Interviewer: How does a binder grip a surface where greasy leucines and phenylalanines lie among charged and polar groups? That is the problem posed by this site on a cupin type-2 domain-containing protein from an unclassified Marinomonas.

The target sequence is MTQVLDLLTIARQLEIDTDHLVRQTDKVTQLLLRLGDGEYYPDELHANASETILVLEGDCHLQVNEDVLRLTAGQQITIEANKQHKFLTASECCLFVVFEKNREKQD

The starting nanobody is EVQLVESGGGLVQPGGSLRLSCVGSGRTRIARYMGWYRQAPGQEPEFLARISITDSTTYADSVKGRFTISRDLAKSTVYLQMDYLKPEDTAVYYCNARFGPRGEEAWGQGTQVTVSS

Co-folded model of the target and the binder:
């Protein structure tokens, strides 16, 4: 059954710092995530997938390796496999996050 | 609060197999990773295996080739297939998971695995 999803409305209703599964295939995982201003987030590194983070609303502060970035609504970044990153404090936002598995780098 | 529930432990002879399951309770919570540890009496907990949200796996050397971790992301369930079991594998087996992008780890209650001739 075909459904139209209002991703921003769903994300706004999530508990802070939880993931909500939108869609999953063999190669792609789509999540919604709501961040609240809080404590430090742990480092992340994904050996076999890229991660695209799209800001739906609010501000996302993100460190990728040594670079500190600020993303706002409508902006996205794709973090390639094996790049260390983490969300930083002062992030209050709704995000759409897509993991895409790297076929040529089979893990 | 999310709770994890292990099952599948029991008594098995050396060389046998067991499959452990661990399911997360909670609506649509998604684990950023899920994994397994074990602890034998009088010993420190030992990491065994972990599977990430992208299905990347990591194994401790002591179990690589004998244990296989897998999971069903939508059901928040992780599995540990244990083959060629040895008496040294006797322990309480715990699953854990981190839900969300923050360090909210949950642990199960443990399930006893006994390998005895």
């Amino acid at each position: 059954m075909t459904q139209v999803l209002d991703l921003l409305t769903i994300a706004r209703q999530l508990e802070i710092d939880t993931d909500h599964l939108v869609r999953q295939t063999d190669k792609v995982t789509q999540l919604l995530l709501r961040l609240g201003d809080g404590e430090y987030y742990p480092d992340e590194l994904h050996a076999n997938a890229s991660e695209t983070i799209l800001v739906l609303e609010g501000d996302c502060h993100l460190q990728v390796n040594e670079d500190v970035l600020r993303l706002t609504a409508g902006q996205q970044i794709t973090i390639e496999a094996n790049k260390q990153h983490k969300f930083l404090t002062a992030s209050e936002c709704c995000l759409f996050v897509v993991f895409e598995k790297n076929r040529e780098k089979q893990d | 609060e999310v709770q994890l529930v292990e099952s599948g432990g029991g008594l098995v002879q050396p060389g046998g197999s067991l499959r452990l399951s661990c399911v997360g309770s909670g609506r649509t919570r998604i684990a950023r990773y899920m994994g397994w540890y074990r602890q034998a009496p009088g010993q420190e907990p030992e990491f065994l295996a972990r599977i990430s949200i992208t299905d990347s796996t990591t194994y401790a050397d002591s179990v690589k080739g004998r244990f296989t971790i897998s999971r069903d992301l939508a059901k928040s369930t992780v599995y540990l297939q244990m083959d060629y079991l040895k008496p040294e594998d006797t322990a309480v087996y715990y699953c854990n998971a981190r839900f969300g992008p923050r360090g909210e780890e949950a642990w199960g209650q443990g399930t006893q695995v006994t390998v005895s001739s």

Designer: It has to cover the nonpolar patches while giving the polar groups partners. Every structure and binding effect here is a computational prediction, with no experimental measurement behind it. Numbering runs sequentially along each chain, without an antibody scheme. Each variant is compared with the parent, the best design so far.

Interviewer: Do the replacements I30L, R98S and G103A make this a better binder?

Designer: No, a worse one, by prediction. In CDR1, I30 rests against target D19 and L21, whereas leucine only grazes the surface. In CDR3, serine gives up R98's salt bridge to target E44, and position 103 stays marginal. Either loss could matter.

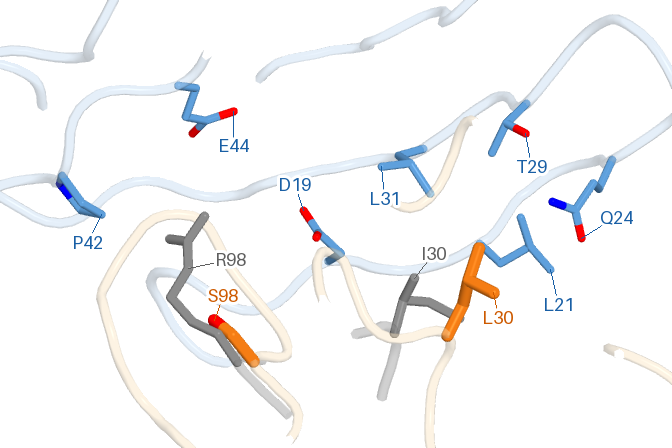
I30L and R98S near target D19, L21 and E44, with old side chains gray, new ones orange and target residues blue. Only one of the repeated predictions is pictured each time, with dashes for its possible hydrogen bonds; the description keeps to bonds found in a majority of the models.

Interviewer: Would the binder bind better or worse after R29I and T54R?

Designer: Far worse, the prediction says, with no reliable pose. R29 has no steady contact to lose, but T54 in CDR2 hydrogen-bonds to target N48 and nestles against A49 and F99. I suspect arginine is too long for that spot.

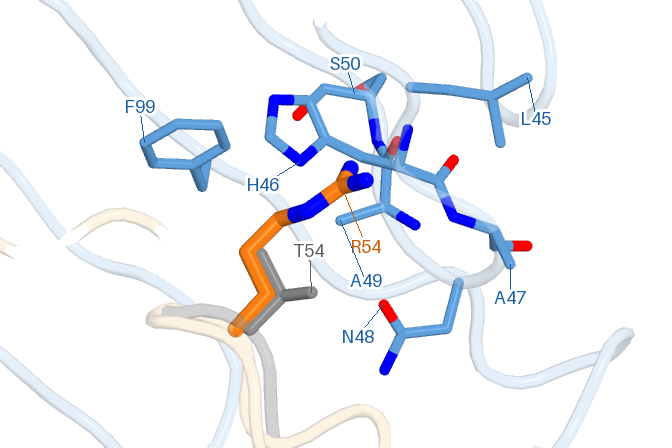
T54R near target N48, A49 and F99, with the variant laid onto the parent's pose.

Interviewer: How do I30M and P101K look for binding?

Designer: Poor; predicted binding deteriorates. Methionine keeps target L21 but leaves D19. P101, in CDR3, sits among target L33, L35, Y41 and F87. Lysine there gains a backbone hydrogen bond to D17 and a salt bridge to E44, but loses L35, and binder I53 and R102 shed contacts. A charge may suit this greasy patch badly.

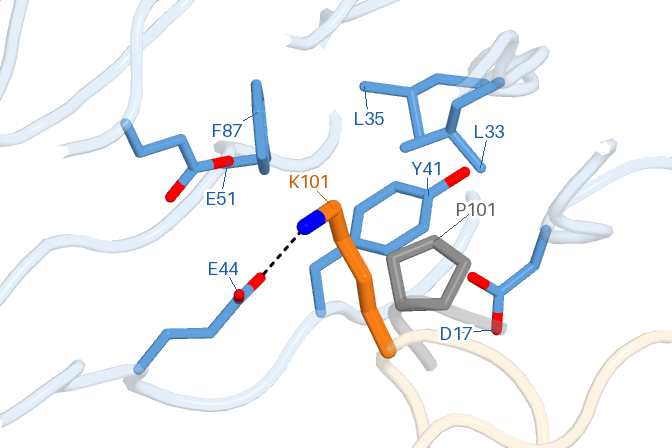
P101K among target D17, L33, Y41, E44 and F87.

Interviewer: True or false: relative to the parent, T28Y, R32S and S56E would favor binding.

Designer: False; predicted binding is about the same. Serine drops R32's salt bridge to target D19, while the CDR1 backbone gains hydrogen bonds to that residue. Y28 reaches target D17 and T18, and E56 meets A47. Gains and losses may cancel.

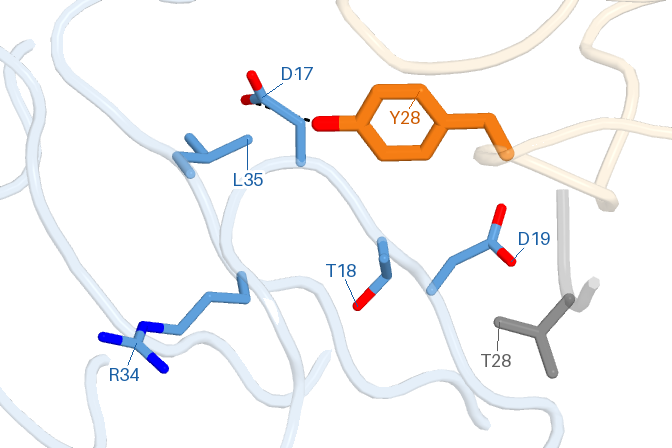
T28Y near target D17, T18 and D19, with the old binder laid onto the new pose.

Interviewer: Is binding preserved in the R32K variant?

Designer: No, it's predicted to be reduced. The charge stays, but its salt bridge switches from target D19 to E44, and binder P101 loses target L33 and F87. Since the serine variant manages without the D19 bridge, the disturbed CDR3 packing may be the greater cost.

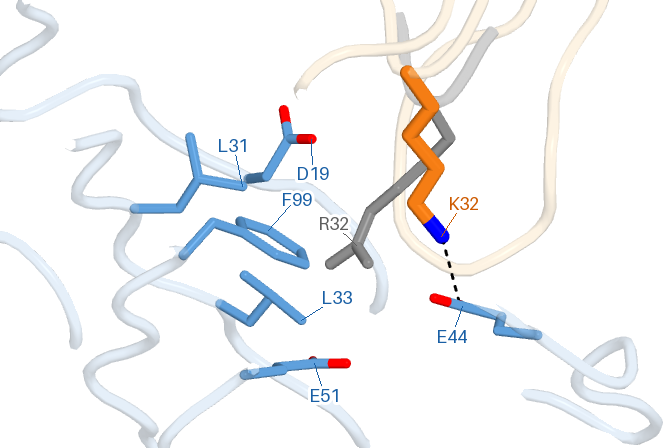
R32K near target D19, L33 and E44.

Interviewer: Does R102F make this a better binder?

Designer: No, a far worse one in the prediction, with no dependable pose. R102 in CDR3 forms a salt bridge to target D17, hydrogen-bonds to Y41 and lies against G38. Phenylalanine offers neither polar interaction, and its rigid ring may fit poorly along these loops.

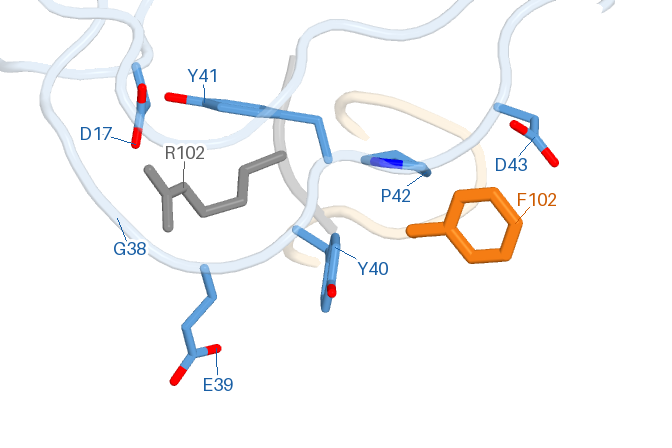
R102F near target D17, G38 and Y41, with the variant laid onto the parent's pose.

Interviewer: Would binding be better or worse after R29S and G100A?

Designer: Neither; it is expected to be similar. Unlike the arginine, S29 touches target T18 and hydrogen-bonds to the backbone of D19. Position 100 only brushes the target with either residue. The added CDR1 contacts bring no clear benefit, and the contacts don't reveal why.

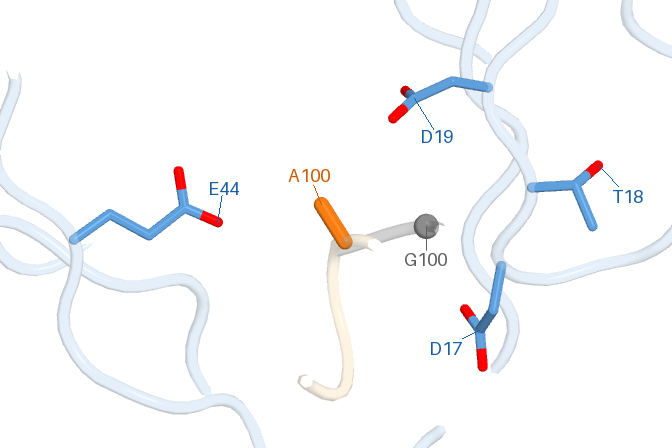
G100A near target D17, D19 and E44.

Interviewer: How does R102K look for binding?

Designer: Unremarkable, with predicted binding essentially unchanged. Lysine still lies against target D17 and Y41, but without arginine's salt bridge or hydrogen bond. Those bonds therefore seem dispensable, which points to shape as phenylalanine's problem.

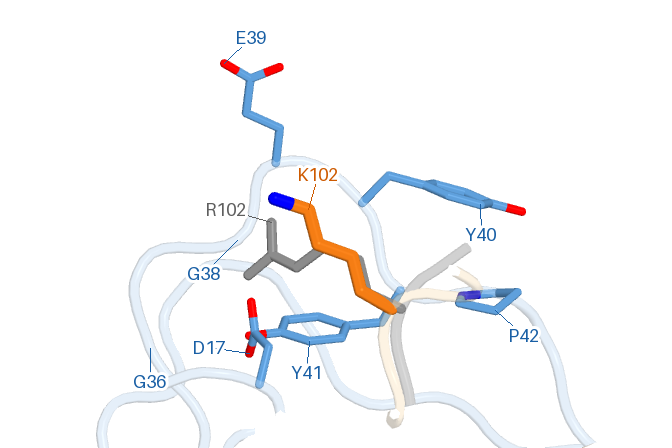
R102K near target D17, G38 and Y41.

Interviewer: True or false: R32N, T54Y and R102N would favor binding over the parent.

Designer: False; they are predicted to disfavor it strongly, and no trustworthy pose emerges. The replacements remove the arginines that pair with target D19 and D17, and the threonine that bonds to N48. Bulk at 54 is again a suspect, though nothing isolates it.

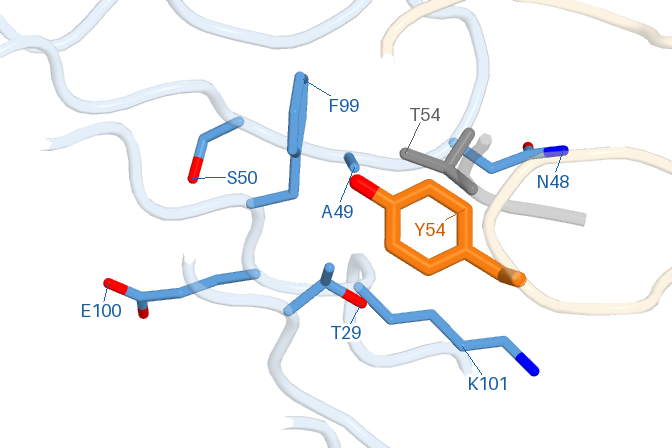
T54Y near target N48, A49 and F99.

Interviewer: Is binding preserved in the P101L variant?

Designer: Preserved and improved, by prediction, so this becomes the parent. Leucine keeps contact with target L33 and F87, and the binder backbone at 101 and 102 now hydrogen-bonds to target D17. Proline lacks an amide hydrogen to donate. Lysine also makes the bond at 101, so leucine's advantage plausibly lies in pairing it with a nonpolar side chain.

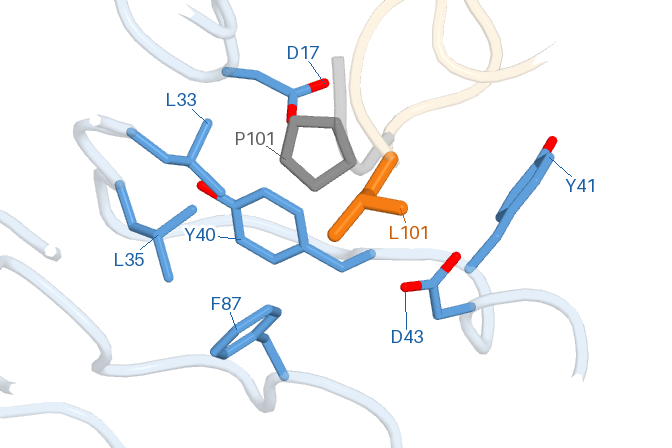
P101L among target D17, L33, Y41 and F87.

Interviewer: Do S56Y and R102G make this a better binder?

Designer: Yes, they are predicted to, and both carry forward. In CDR2, serine hardly reaches target A47 and N48, while tyrosine lies against both. Glycine gives up arginine's packing on target D17 and Y40 but keeps the backbone bond to D17. Binder R98 also bridges to target E44 here. The credit can't be divided, but a long side chain at 102 appears unnecessary.

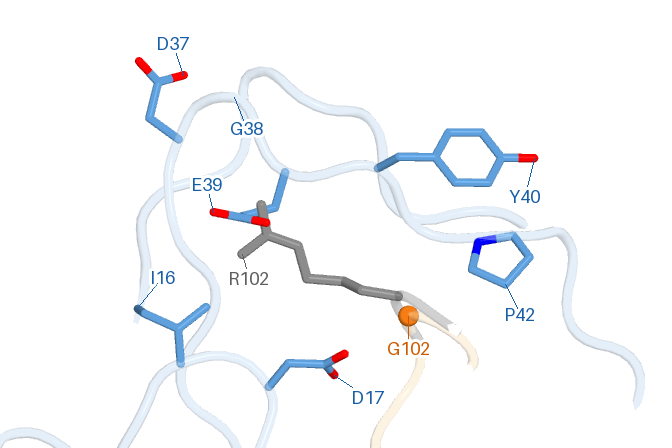
R102G near target D17 and Y40.

Interviewer: Would binding be better or worse after R29W and D55R?

Designer: Much worse, according to the prediction. Tryptophan makes firmer contact with target T18, but D55 in CDR2 forms a salt bridge with target K101, and arginine puts a positive charge beside that lysine. Turning attraction into repulsion is the likely cause.

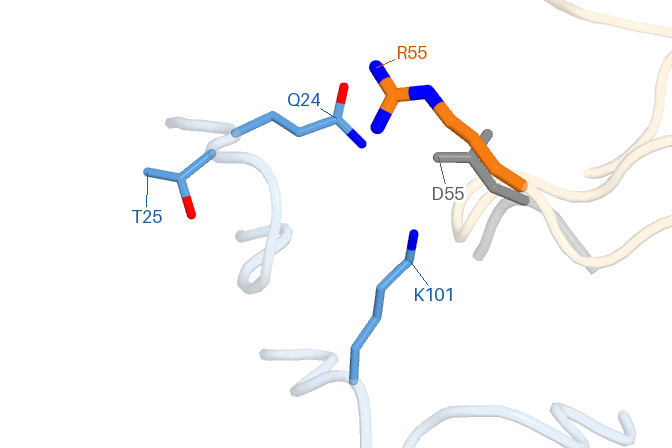
D55R near target Q24 and K101.

Interviewer: How do R32K, L101Y and G102Y look for binding?

Designer: Very poor; computed binding falls sharply. K32 keeps the bridge to target D19 this time. Y101 hydrogen-bonds to target E44 but leaves L33 and F87, and binder R98 loses its E44 bridge. Y102 settles against target Y40. The new polar contacts may be a bad trade for leucine's hydrophobic ones, though any of the replacements could contribute.

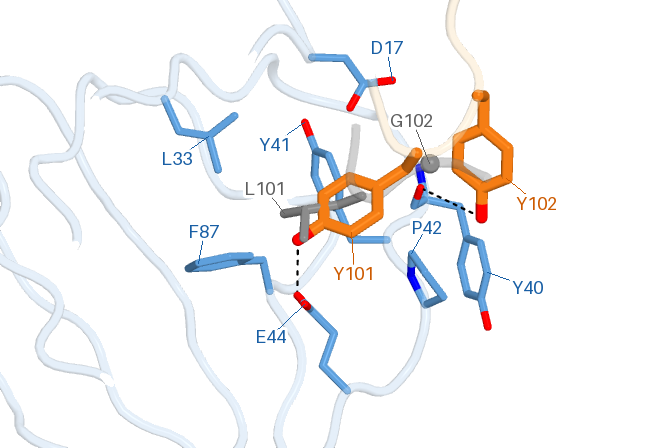
L101Y and G102Y near target L33, Y40, E44 and F87.

Interviewer: True or false: relative to the parent, D55V, Y56W and G100E would favor binding.

Designer: False; they would strongly disfavor it, by prediction, leaving no convincing pose. Valine cannot pair with target K101, tryptophan enlarges the ring beside A47 and N48, and glutamate brings a negative charge near D17 and D19. Each is a plausible liability.

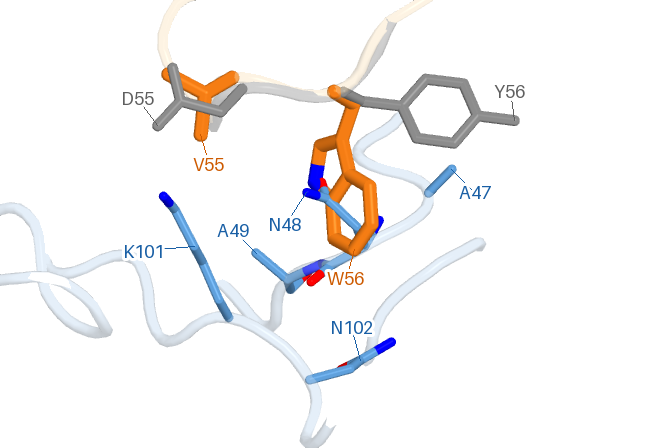
Y56W and D55V near target A47, N48 and K101, with the variant laid onto the parent's pose.

Interviewer: Is binding preserved in the I30M, T54V and R98M variant?

Designer: No, it's predicted to be greatly reduced. M30 retains target D19 and L21, while M98 loses the E44 bridge. Valine matches threonine's size and still touches target A49 and F99, but has no hydroxyl, so the side-chain hydrogen bond to N48 disappears. That suggests size alone is not enough at 54, although the other replacements cloud the inference.

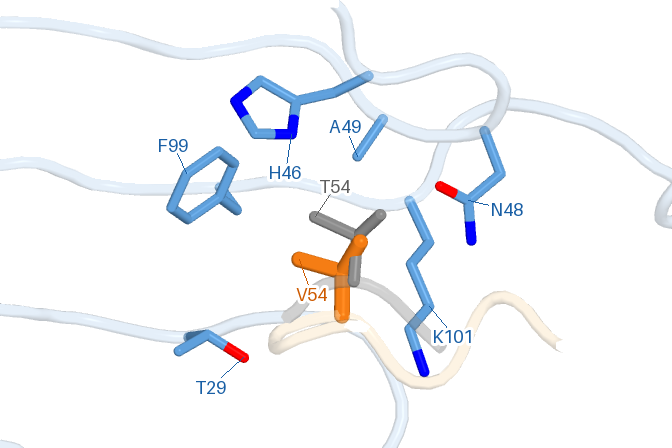
T54V near target N48, A49 and F99.

Interviewer: Do Y33D, G102S and E104V make this a better binder?

Designer: Yes, in the prediction, and all are kept in the new parent. Serine retains the backbone bond to target D17 and adds one through its hydroxyl. Binder R32 now bridges both target D19 and E44, while R98 lets go of E44. Positions 33 and 104 make no steady target contact before or after, but could act indirectly, so serine can't take sole credit.

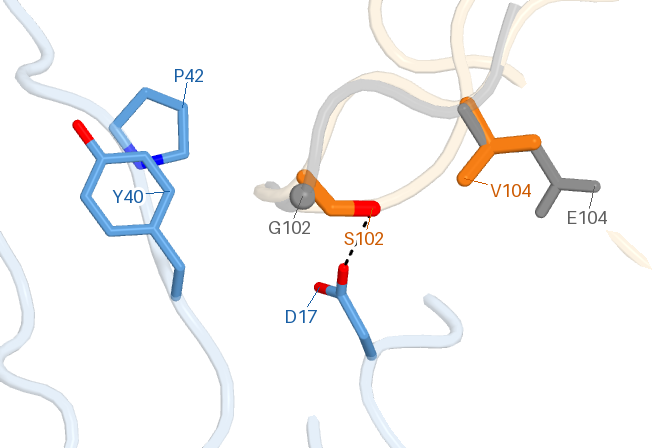
G102S and E104V near target D17, Y40 and P42.

Interviewer: Would binding be better or worse after R32P?

Designer: Far worse, it is predicted, with no credible pose. Proline removes the salt bridges to target D19 and E44 and constrains the CDR1 backbone. Given the tolerated serine variant on an earlier parent, loop distortion may matter alongside the lost charge.

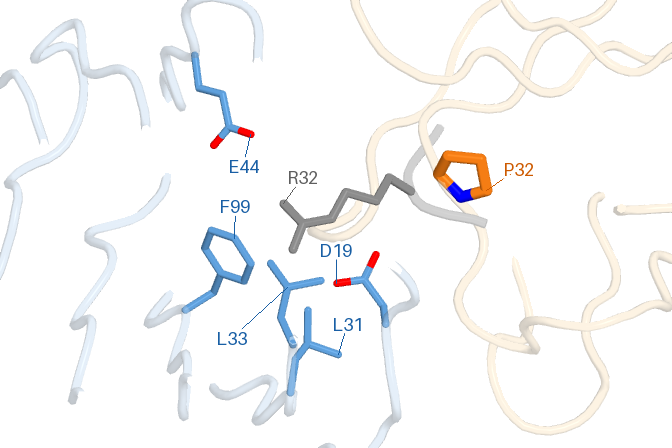
R32P near target D19 and E44, with the variant laid onto the parent's pose.

Interviewer: How does T57I look for binding?

Designer: Unremarkable; predicted binding holds about level, and the parent stays. T57 in CDR2 only skims target Q106 and D107, and isoleucine skims Q106. This peripheral position seems to offer little for a greasier side chain to cover.

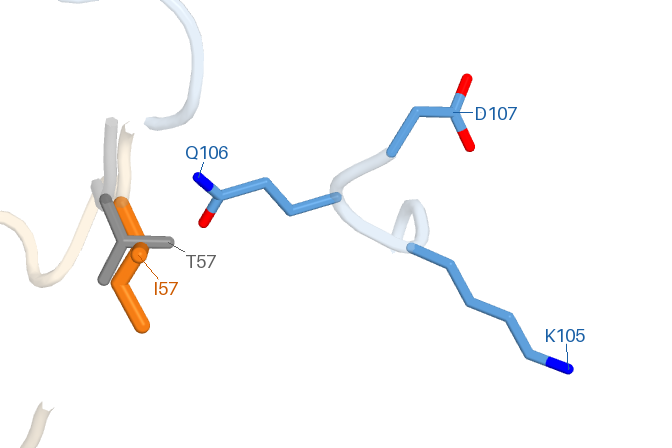
T57I near target Q106 and D107.

Interviewer: Which design comes out best overall?

Designer: The one carrying Y33D, S56Y, P101L, R102S and E104V. It has a confidently modelled interface and is predicted to bind far better than the starting nanobody.

Its sequence is EVQLVESGGGLVQPGGSLRLSCVGSGRTRIARDMGWYRQAPGQEPEFLARISITDYTTYADSVKGRFTISRDLAKSTVYLQMDYLKPEDTAVYYCNARFGLSGVEAWGQGTQVTVSS

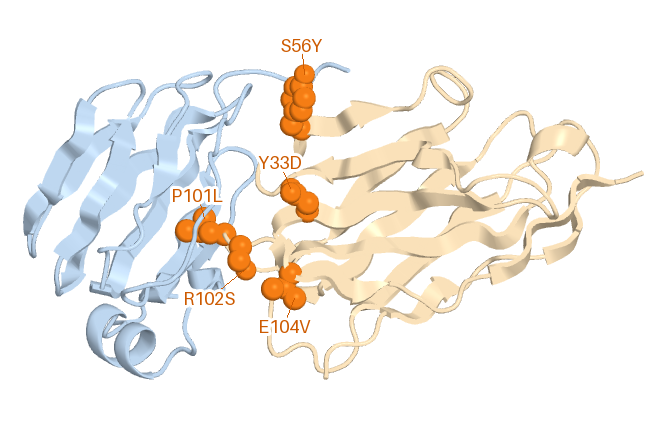
The whole final complex, with the target pale blue, the binder pale orange and side chains that differ from the start as orange spheres.

Interviewer: What does this target want from a binder?

Designer: In CDR3, the predictions favor leucine at 101 against target L33, Y41 and F87, with a backbone free to hydrogen-bond to D17. Position 102 does well with small residues, and serine adds its own bond to D17.

In CDR2, they favor a small hydroxyl-bearing residue at 54 for target N48, an acid at 55 for target K101, and tyrosine at 56 over A47 and N48. The best design also keeps nonpolar I53 against target L31 and F99, and framework L73 against Q24. In CDR1, they favor retaining I30 against target D19 and L21, and R32 between the acidic D19 and E44.

They argue against lysine or proline at 32 and aromatic rings at 102. With less certainty, since these come in combinations, they also disfavor bulk or a missing hydroxyl at 54, a positive charge at 55, and lysine or tyrosine at binder position 101.